Q: The target is the MftR C-terminal domain-containing protein from Streptomyces.

Target sequence: MDEAEDRRLRAIAPDISQISISLLRRVVGLYPEERIPEEALRTADEVLERYGADGLRVLVMSLTGWAAVEIEKDAHMSGRTLEALLDDMDLTRMEANPDG

Starting nanobody: EVQLVESGGGVVQPGGSLRLSCAASGFTFGDYFMSWVRQAPGKGPEWVSWIPQGSDFAFYADSVKGRFTISRDNSKNTLYLQMNSLRPEDTALYYCARDFVPFWPSLGDYSSQGTLVTVSS

The predicted pose of the binder on its target:
Amino acid sequence: MDEAEDRRLRAIAPDISQISISLLRRVVGLYPEERIPEEALRTADEVLERYGADGLRVLVMSLTGWAAVEIEKDAHMSGRTLEALLDDMDLTRMEANPDG
Amino acid sequence: EVQLVESGGGVVQPGGSLRLSCAASGFTFGDYFMSWVRQAPGKGPEWVSWIPQGSDFAFYADSVKGRFTISRDNSKNTLYLQMNSLRPEDTALYYCARDFVPFWPSLGDYSSQGTLVTVSS
């Protein structure tokens, strides 16, 4: 990432970070159900409209960072390695789709 | 104007301890995630620790886990790093940062010089 691009993305990072946290609060608390993809798509559309493609790029960066934080927290609290936790996630995916 | 002023650095022997402070002004400190970042001579910045607004849980780089403790006092607009069992490889310039995106510390919107920690015998 060149310096001009880095500066441009950092300029919107505070706004996008707040949007990503607000999205997580709406979907994780008392609503962990089928509304998650609807809320995510609505948020992505709003970010795209307001901030363009750069907004979506920083949104992915923020949500990816938060996911990594939570996986690392789980590894720390459980005493397991990150690889073991990721292997468990992959096993869950294979159990949901046993032939594919 | 956003300002972050680090202090508490110095020269210590391996196994020693230091406590760093970061005094914040020009923004509502309690609204922000905060991190410590260090830069060793000839290397790029390295994220060390991160703490959310509530200070209920903190995150650490593997290299410092179990030895460093991040904390904050929102009533004093101050961030802390307690460093124990220091090693020569902890030698670096330490500075605090606001993090808007996890693991991507913002270094460009505030005034900071850092505080130097030197661990040598």
């Amino acid at each position: 990432m060149d310096e001009a691009e880095d500066r441009r993305l950092r300029a919107i990072a505070p706004d996008i970070s707040q949007i990503s946290i607000s999205l997580l609060r709406r979907v994780v608390g008392l609503y962990p159900e089928e509304r998650i993809p609807e809320e995510a798509l609505r948020t992505a559309d709003e970010v795209l409209e307001r901030y363009g493609a750069d907004g979506l790029r920083v949104l992915v960066m923020s949500l990816t960072g938060w996911a990594a934080v939570e996986i690392e927290k789980d590894a720390h609290m459980s005493g397991r390695t990150l690889e073991a936790l990721l292997d468990d996630m992959d096993l869950t995916r294979m159990e949901a789709n046993p032939d594919g | 104007e956003v300002q972050l002023v680090e202090s508490g650095g110095g020269v210590v022997q391996p196994g020693g301890s230091l406590r760093l402070s970061c005094a914040a002004s020009g923004f509502t400190f309690g609204d922000y995630f905060m991190s410590w970042v260090r830069q060793a001579p000839g290397k790029g910045p390295e994220w060390v620790s991160w703490i959310p607004q509530g200070s209920d849980f903190a995150f650490y780089a593997d290299s410092v886990k179990g030895r460093f403790t991040i904390s904050r006092d929102n009533s004093k607009n101050t961030l802390y790093l307690q460093m124990n069992s220091l090693r020569p490889e902890d030698t670096a310039l330490y500075y605090c940062a606001r993090d808007f995106v996890p693991f991507w510390p913002s270094l460009g919107d505030y005034s900071s010089q850092g505080t130097l920690v030197t661990v040598s015998s």

A: All structures and binding outcomes here are predictions from modelled complexes, not measurements.

Q: True or false: compared with the starting nanobody, F100W+W104I changes predicted binding very little.

A: False; predicted binding deteriorates. Binder Trp100 keeps the phenylalanine's contacts with target Ala13 and Pro14 and its backbone hydrogen bond to Ser17. Binder Trp104 spans target Leu9, Arg10 and Met61, whereas isoleucine reaches only Met61. Neighbouring loop residues pick up contacts, but apparently cannot make up for the large ring.

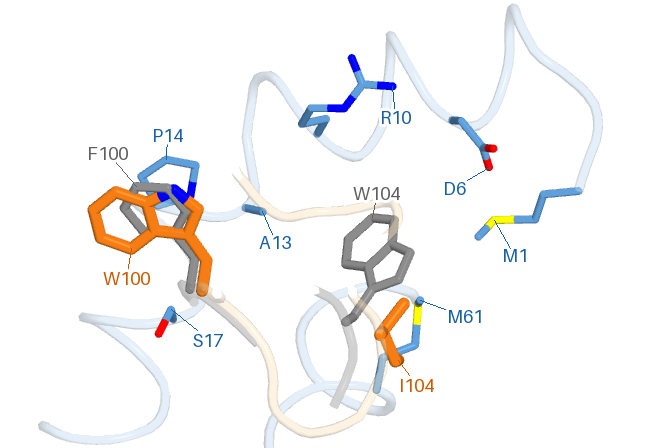
F100W+W104I near target Arg10, Pro14 and Met61, with old side chains gray, new ones orange and target residues blue. Here and below, any dashes link polar atoms that lie close in one sampled model; only those that persist from model to model count as bonds in the text.

Q: Comment on whether F100L+W104E favours or disfavours binding.

A: It strongly disfavours predicted binding. Neither new residue can be placed reliably. Replacing binder Trp104 with a charged side chain beside the target's hydrophobic Leu9 and Met61 is a plausible cost, though the leucine may contribute.

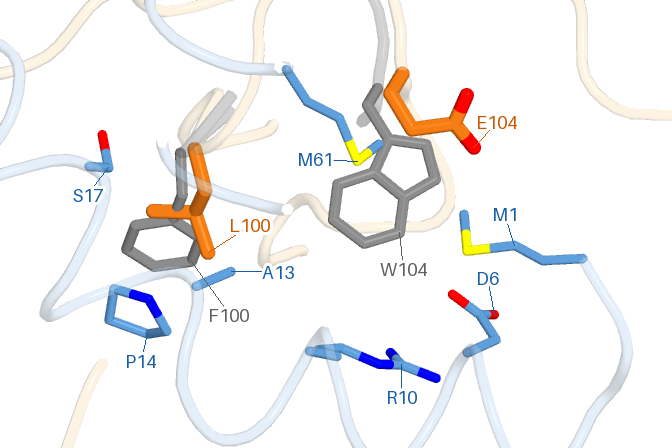
F100L+W104E with target Arg10, Ala13, Pro14 and Met61.

Q: Can the F100G+V101M mutant out-bind the running best?

A: No, it is predicted to fall short, and its geometry is uncertain. Glycine removes the ring that lies against target Ala13 and Pro14 and may loosen the loop. Methionine may also fit less well than valine at target Met61 and Ser62.

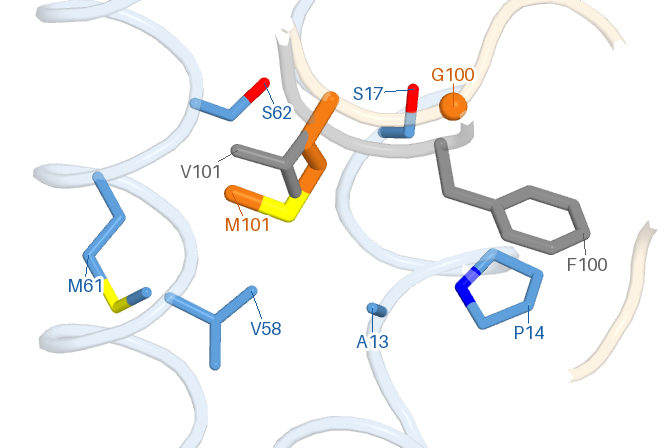
F100G+V101M with target Ala13, Pro14, Met61 and Ser62.

Q: Relative to the running best, would W104D+P105D be expected to raise or lower binding?

A: Lower it, most likely. Binder Trp104 and Pro105 both engage target Arg10, the proline through a backbone hydrogen bond. Aspartates might seem suited to an arginine, but no dependable arrangement emerges, and the tryptophan's broad surface is gone.

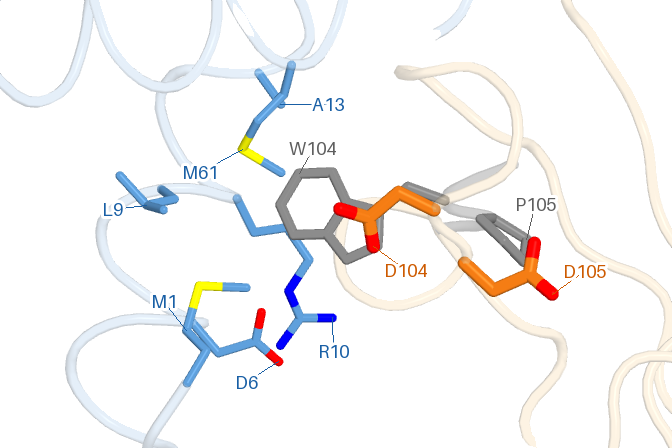
W104D+P105D with target Asp6, Leu9, Arg10 and Met61.

Q: I'm deciding whether to order F59Y+P102R. Does it bind better or worse than the running best?

A: Far worse, by prediction. Binder Phe59 originally touches target Val69, and binder Pro102 sits against target Gly65 and Trp66. The new contacts are unresolved, but such a close approach to a helix probably leaves little room for arginine.

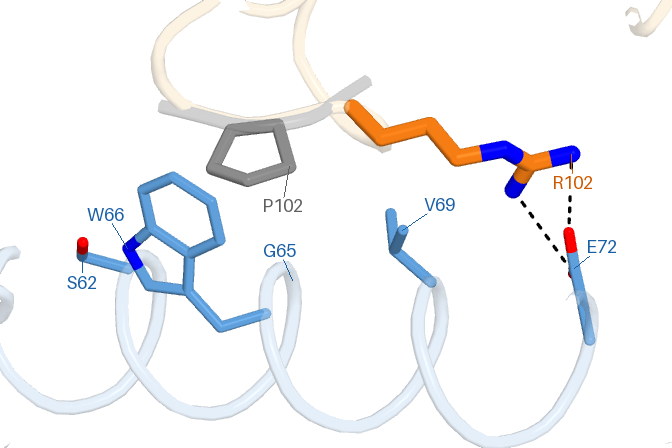
P102R with target Gly65, Trp66 and Val69.

Q: Assess whether V101Q+W104L is likely to gain or lose affinity.

A: Likely to lose it. Both original binder residues touch target Met61. The mutant has no trustworthy pose, so it is only an inference that polar glutamine and smaller leucine cover this hydrophobic patch poorly.

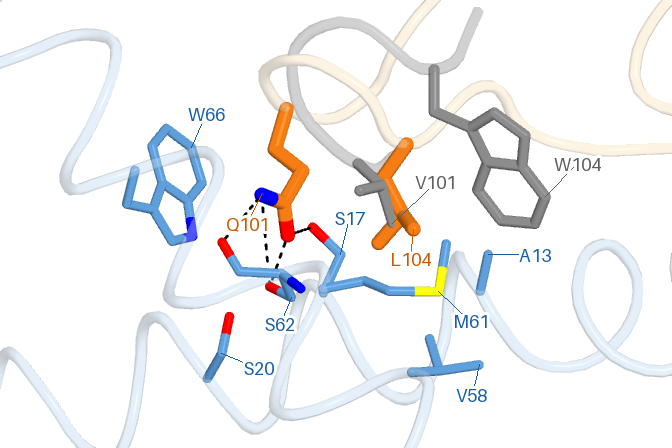
V101Q+W104L with target Val58, Met61 and Ser62.

Q: True or false: F59Q+P102M leaves binding close to that of the running best.

A: False; predicted binding deteriorates sharply. The binder gives up a ring at target Val69 and a rigid proline at target Gly65 and Trp66. Either loss could matter, and the model cannot settle where the replacements sit.

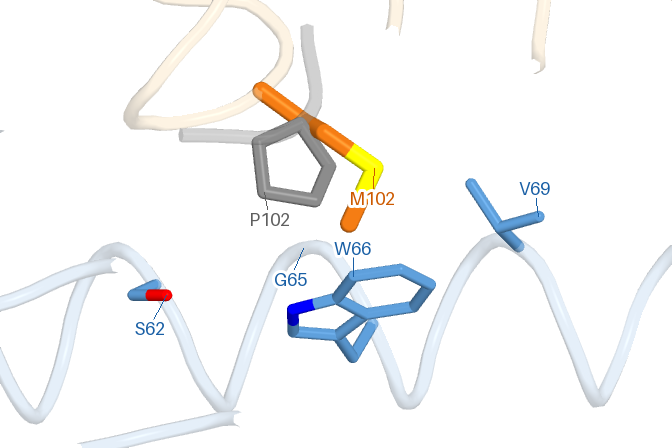
P102M with target Ser62, Gly65, Trp66 and Val69.

Q: Does F33I+F100H favour or disfavour binding?

A: It favours predicted binding and becomes the running best. Binder Ile33 retains the contact with target Trp66, which binder Gln53 now also touches, perhaps because the smaller residue makes room. Binder His100 keeps target Pro14 and the backbone bond to Ser17 but loses Ala13. Neither edit can be credited alone.

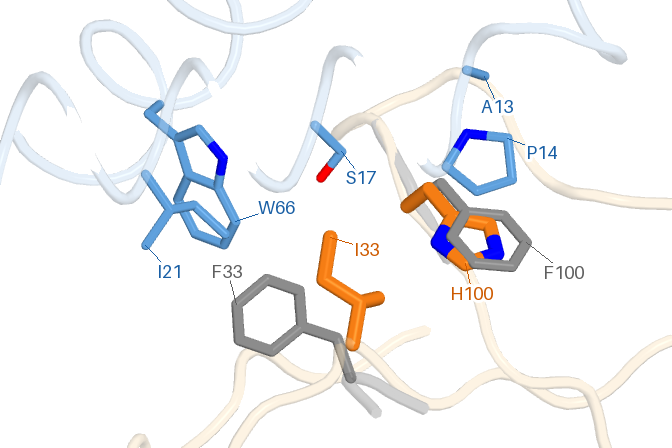
F33I+F100H with target Pro14, Ser17 and Trp66.

Q: Can adding P52S+S106I out-bind this new running best?

A: No, it falls far short in the prediction. Binder Pro52 rests on target Trp66, while serine finds no lasting contact. Binder Ser106 only grazes target Arg10; isoleucine bonds to it through the backbone and touches Asp6. Those gains seem outweighed as binder Gln53, Phe57 and Phe59 lose target Trp66, Glu72 and Val69, respectively.

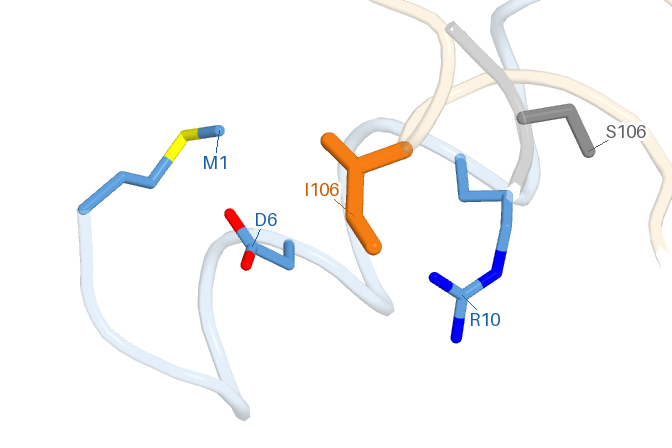
S106I with target Met1, Asp6 and Arg10.

Q: Would Q53W+W104Y be expected to raise or lower binding?

A: Lower it, most likely. Binder Trp53 keeps target Trp66 and adds Ile21. Binder Tyr104 keeps target Met61 and hydrogen-bonds to Asp6, but lets go of Leu9 and Arg10. This suggests that a new hydrogen bond need not repay lost packing.

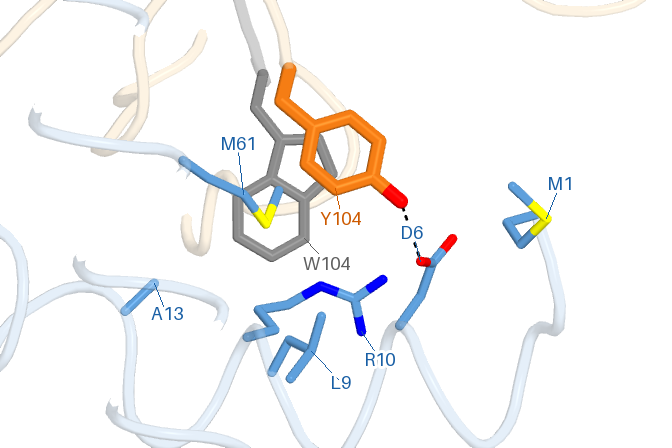
W104Y with target Asp6, Leu9, Arg10 and Met61.

Q: Suppose I order F59Y+P102R on the current running best. Is binding better or worse?

A: Far worse again; predicted binding drops, with neither residue reliably placed. Binder Phe59 here touches target Glu72 as well as Val69. Tyrosine adds only a hydroxyl, so arginine crowding target Gly65 and Trp66 is the likelier cause, though the edits are not separated.

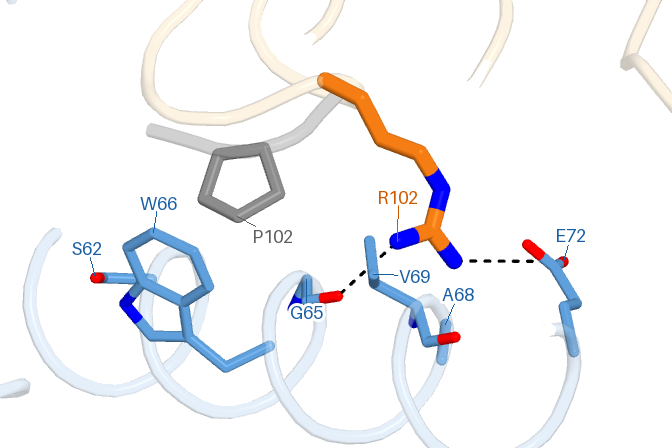
P102R with target Gly65, Trp66, Ala68 and Val69.

Q: Assess whether I33P+H100F is likely to gain or lose affinity.

A: Likely to lose it. Binder Pro33 still meets target Trp66, and binder Phe100 keeps target Pro14 and Ser17. Elsewhere, binder Trp50 gains target Trp66 while binder Phe103 loses target Gly65. These contacts do not clearly explain the drop.

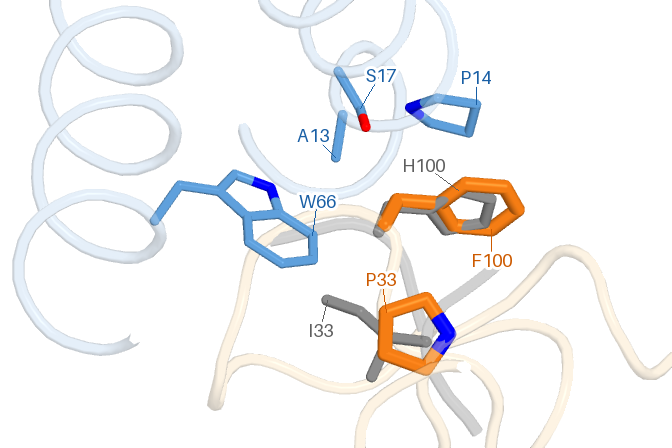
I33P+H100F with target Pro14, Ser17 and Trp66.

Q: True or false: I33Q+F57R changes binding very little.

A: False; predicted binding deteriorates greatly. Binder Phe57 lies across target Glu72, Lys73 and His76, whereas arginine touches only Lys73, whose like charge may repel it. Binder Gln33 stays on target Trp66 but offers a more polar surface, and binder Gln53 loses that contact.

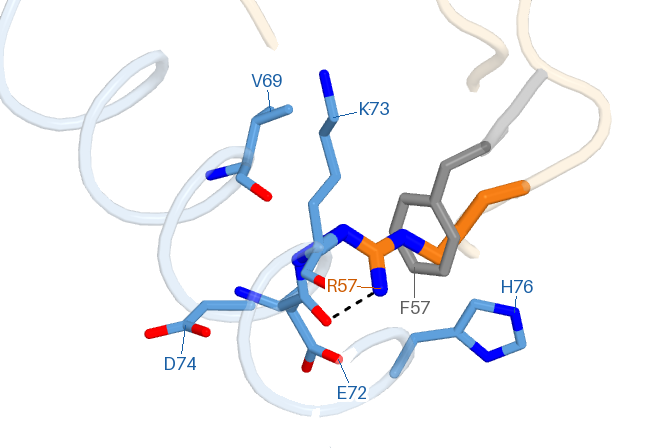
F57R with target Glu72, Lys73 and His76.

Q: Comment on whether H100Y+V101I favours or disfavours binding.

A: It favours predicted binding, and both edits join the running best. Binder Tyr100 preserves histidine's contacts with target Pro14 and Ser17. Binder Val101 touches only target Met61 in this background, while isoleucine reaches Ala13, Ser17, Val58, Met61 and Ser62. Its extra carbon plausibly fills space between two helices, though tyrosine may help too.

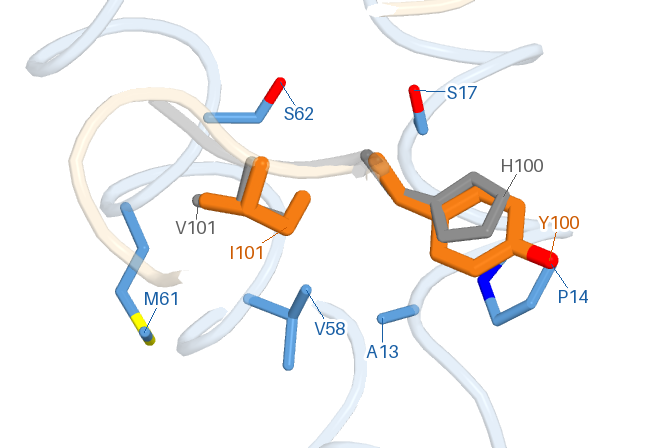
H100Y+V101I with target Ala13, Pro14, Ser17, Val58, Met61 and Ser62.

Q: Can F57I+F103Q out-bind that running best?

A: No, it is predicted to fall far short. Binder Phe103 covers target Gly65, Ala68 and Val69, a nonpolar patch whose small residues let a ring lie close. Glutamine makes no persistent contact. Binder Ile57 keeps target Lys73 and His76 but loses Glu72.

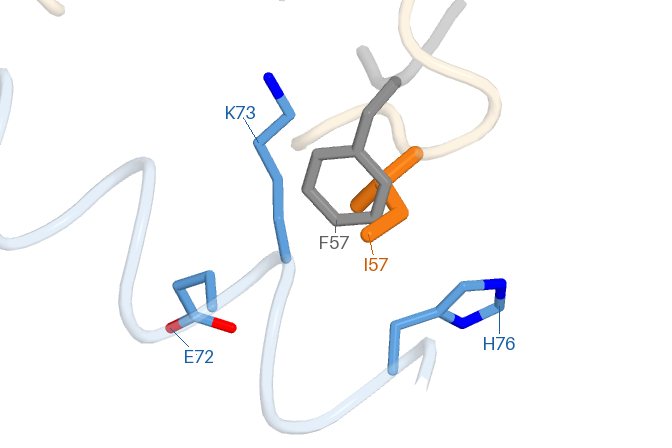
F57I with target Glu72, Lys73 and His76.

Q: Relative to the running best, should W104E+S106T raise or lower binding?

A: Most likely lower it, by a lot. Binder Glu104 retains target Met61 but loses Leu9 and Arg10. Binder Thr106 adds hydrogen bonds to target Asp6 and Arg10, apparently too little to compensate. Binder Pro52 and Gln53 also come away from target Trp66.

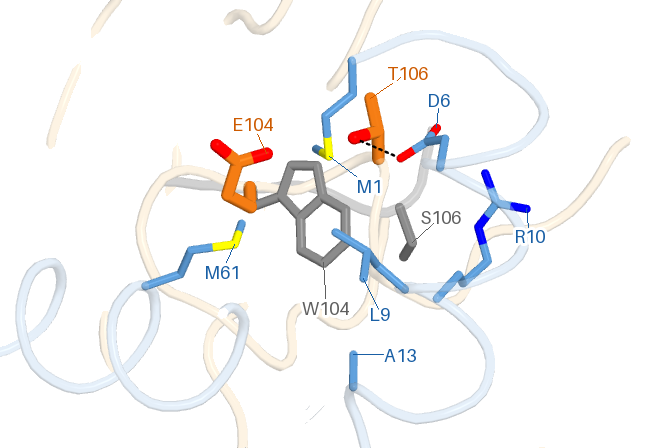
W104E+S106T with target Asp6, Leu9, Arg10 and Met61.

Q: I'm considering ordering Q53Y+F103M. Does it bind better or worse?

A: Much worse, by prediction. Binder Tyr53 touches target Trp66 just as glutamine does. Binder Met103 keeps only target Ala68, losing Gly65 and Val69, which suggests that this patch needs a flat ring as well as hydrophobicity.

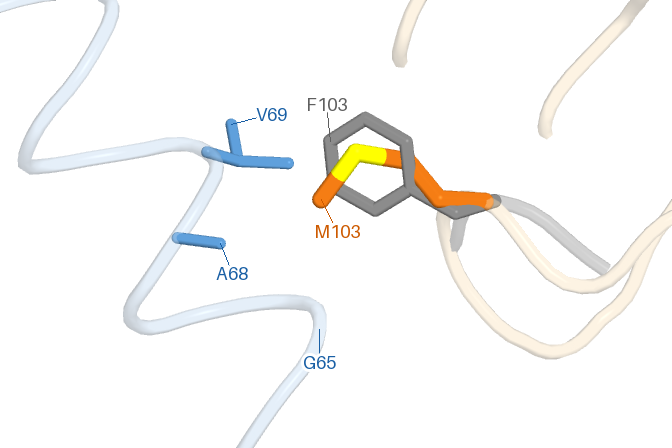
F103M with target Gly65, Ala68 and Val69.

Q: Is I101V+P105A likely to gain or lose affinity?

A: Likely to lose it. Binder Val101 holds target Met61 and Ser62 but no longer reaches Ala13, Ser17 or Val58. Binder Ala105 preserves the backbone bond to target Arg10. Reduced packing is the visible change, although losing proline's rigidity could also count.

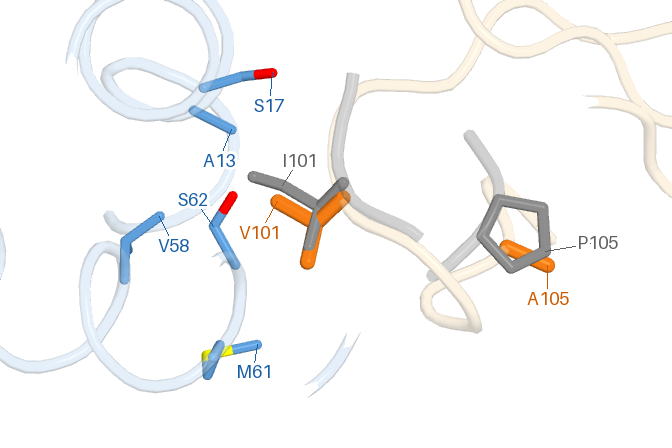
I101V+P105A with target Ala13, Ser17, Val58, Met61 and Ser62.

Q: True or false: compared with the running best, F57Y+W104Y changes binding very little.

A: False; predicted binding deteriorates steeply. Binder Tyr57 keeps target Glu72, Lys73 and His76. Binder Tyr104 keeps target Met61 but trades Leu9 and Arg10 for Met1 and a hydrogen bond to Asp6. That trade may be costly, but the contacts do not fully explain so large a drop.

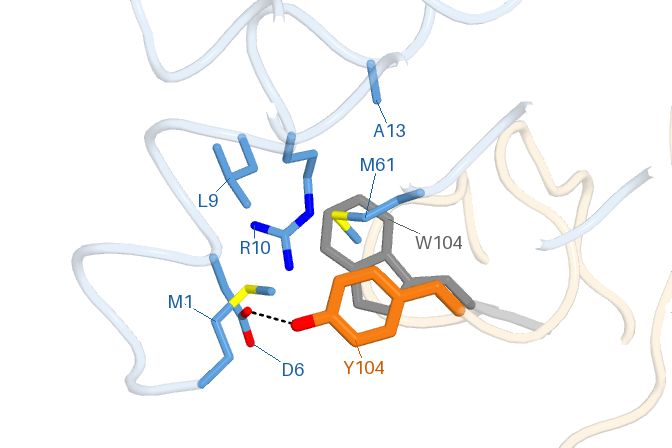
W104Y with target Met1, Asp6, Leu9, Arg10 and Met61.

Q: Which design is best overall?

A: The one carrying F33I+F100Y+V101I relative to the start. It is predicted to bind far better than the starting nanobody, with moderate confidence in its modelled interface.

Final sequence: EVQLVESGGGVVQPGGSLRLSCAASGFTFGDYIMSWVRQAPGKGPEWVSWIPQGSDFAFYADSVKGRFTISRDNSKNTLYLQMNSLRPEDTALYYCARDYIPFWPSLGDYSSQGTLVTVSS

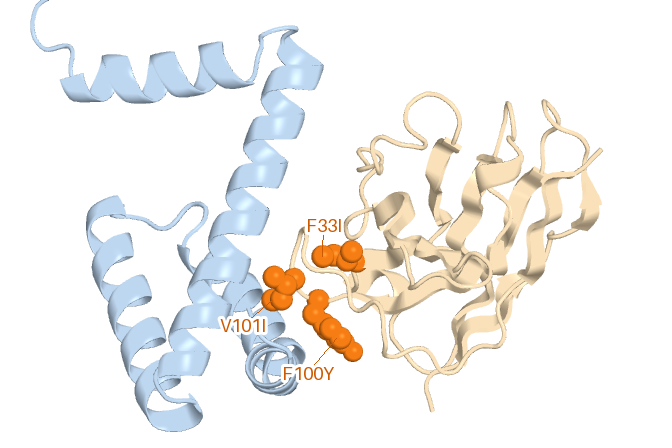
The whole final complex, with the target pale blue, the binder pale orange and the side chains changed by F33I+F100Y+V101I as orange spheres.

Q: What does this target want from a binder?

A: The predictions favour a largely hydrophobic loop laid across its helices, although paired edits make each position's preference an inference. In that loop, binder Ile101 fills the space around target Ala13, Val58 and Met61, and compact binder Pro102 sits at target Gly65 and Trp66. The binder's Phe103 ring covers target Gly65, Ala68 and Val69, while binder Trp104 bridges target Leu9, Arg10 and Met61. Binder position 100 suits a ring such as tyrosine against target Pro14, and backbone hydrogen bonds link binder positions 100 and 105 to target Ser17 and Arg10.

Outside the loop, the predictions favour binder Ile33, Pro52 and Gln53 around target Trp66, with binder Phe57 and Phe59 along the target helix from Val69 to His76. They argue against replacing binder Trp104 or Phe103, putting long side chains at binder position 102, and trading broad packing for charge or an extra hydrogen bond.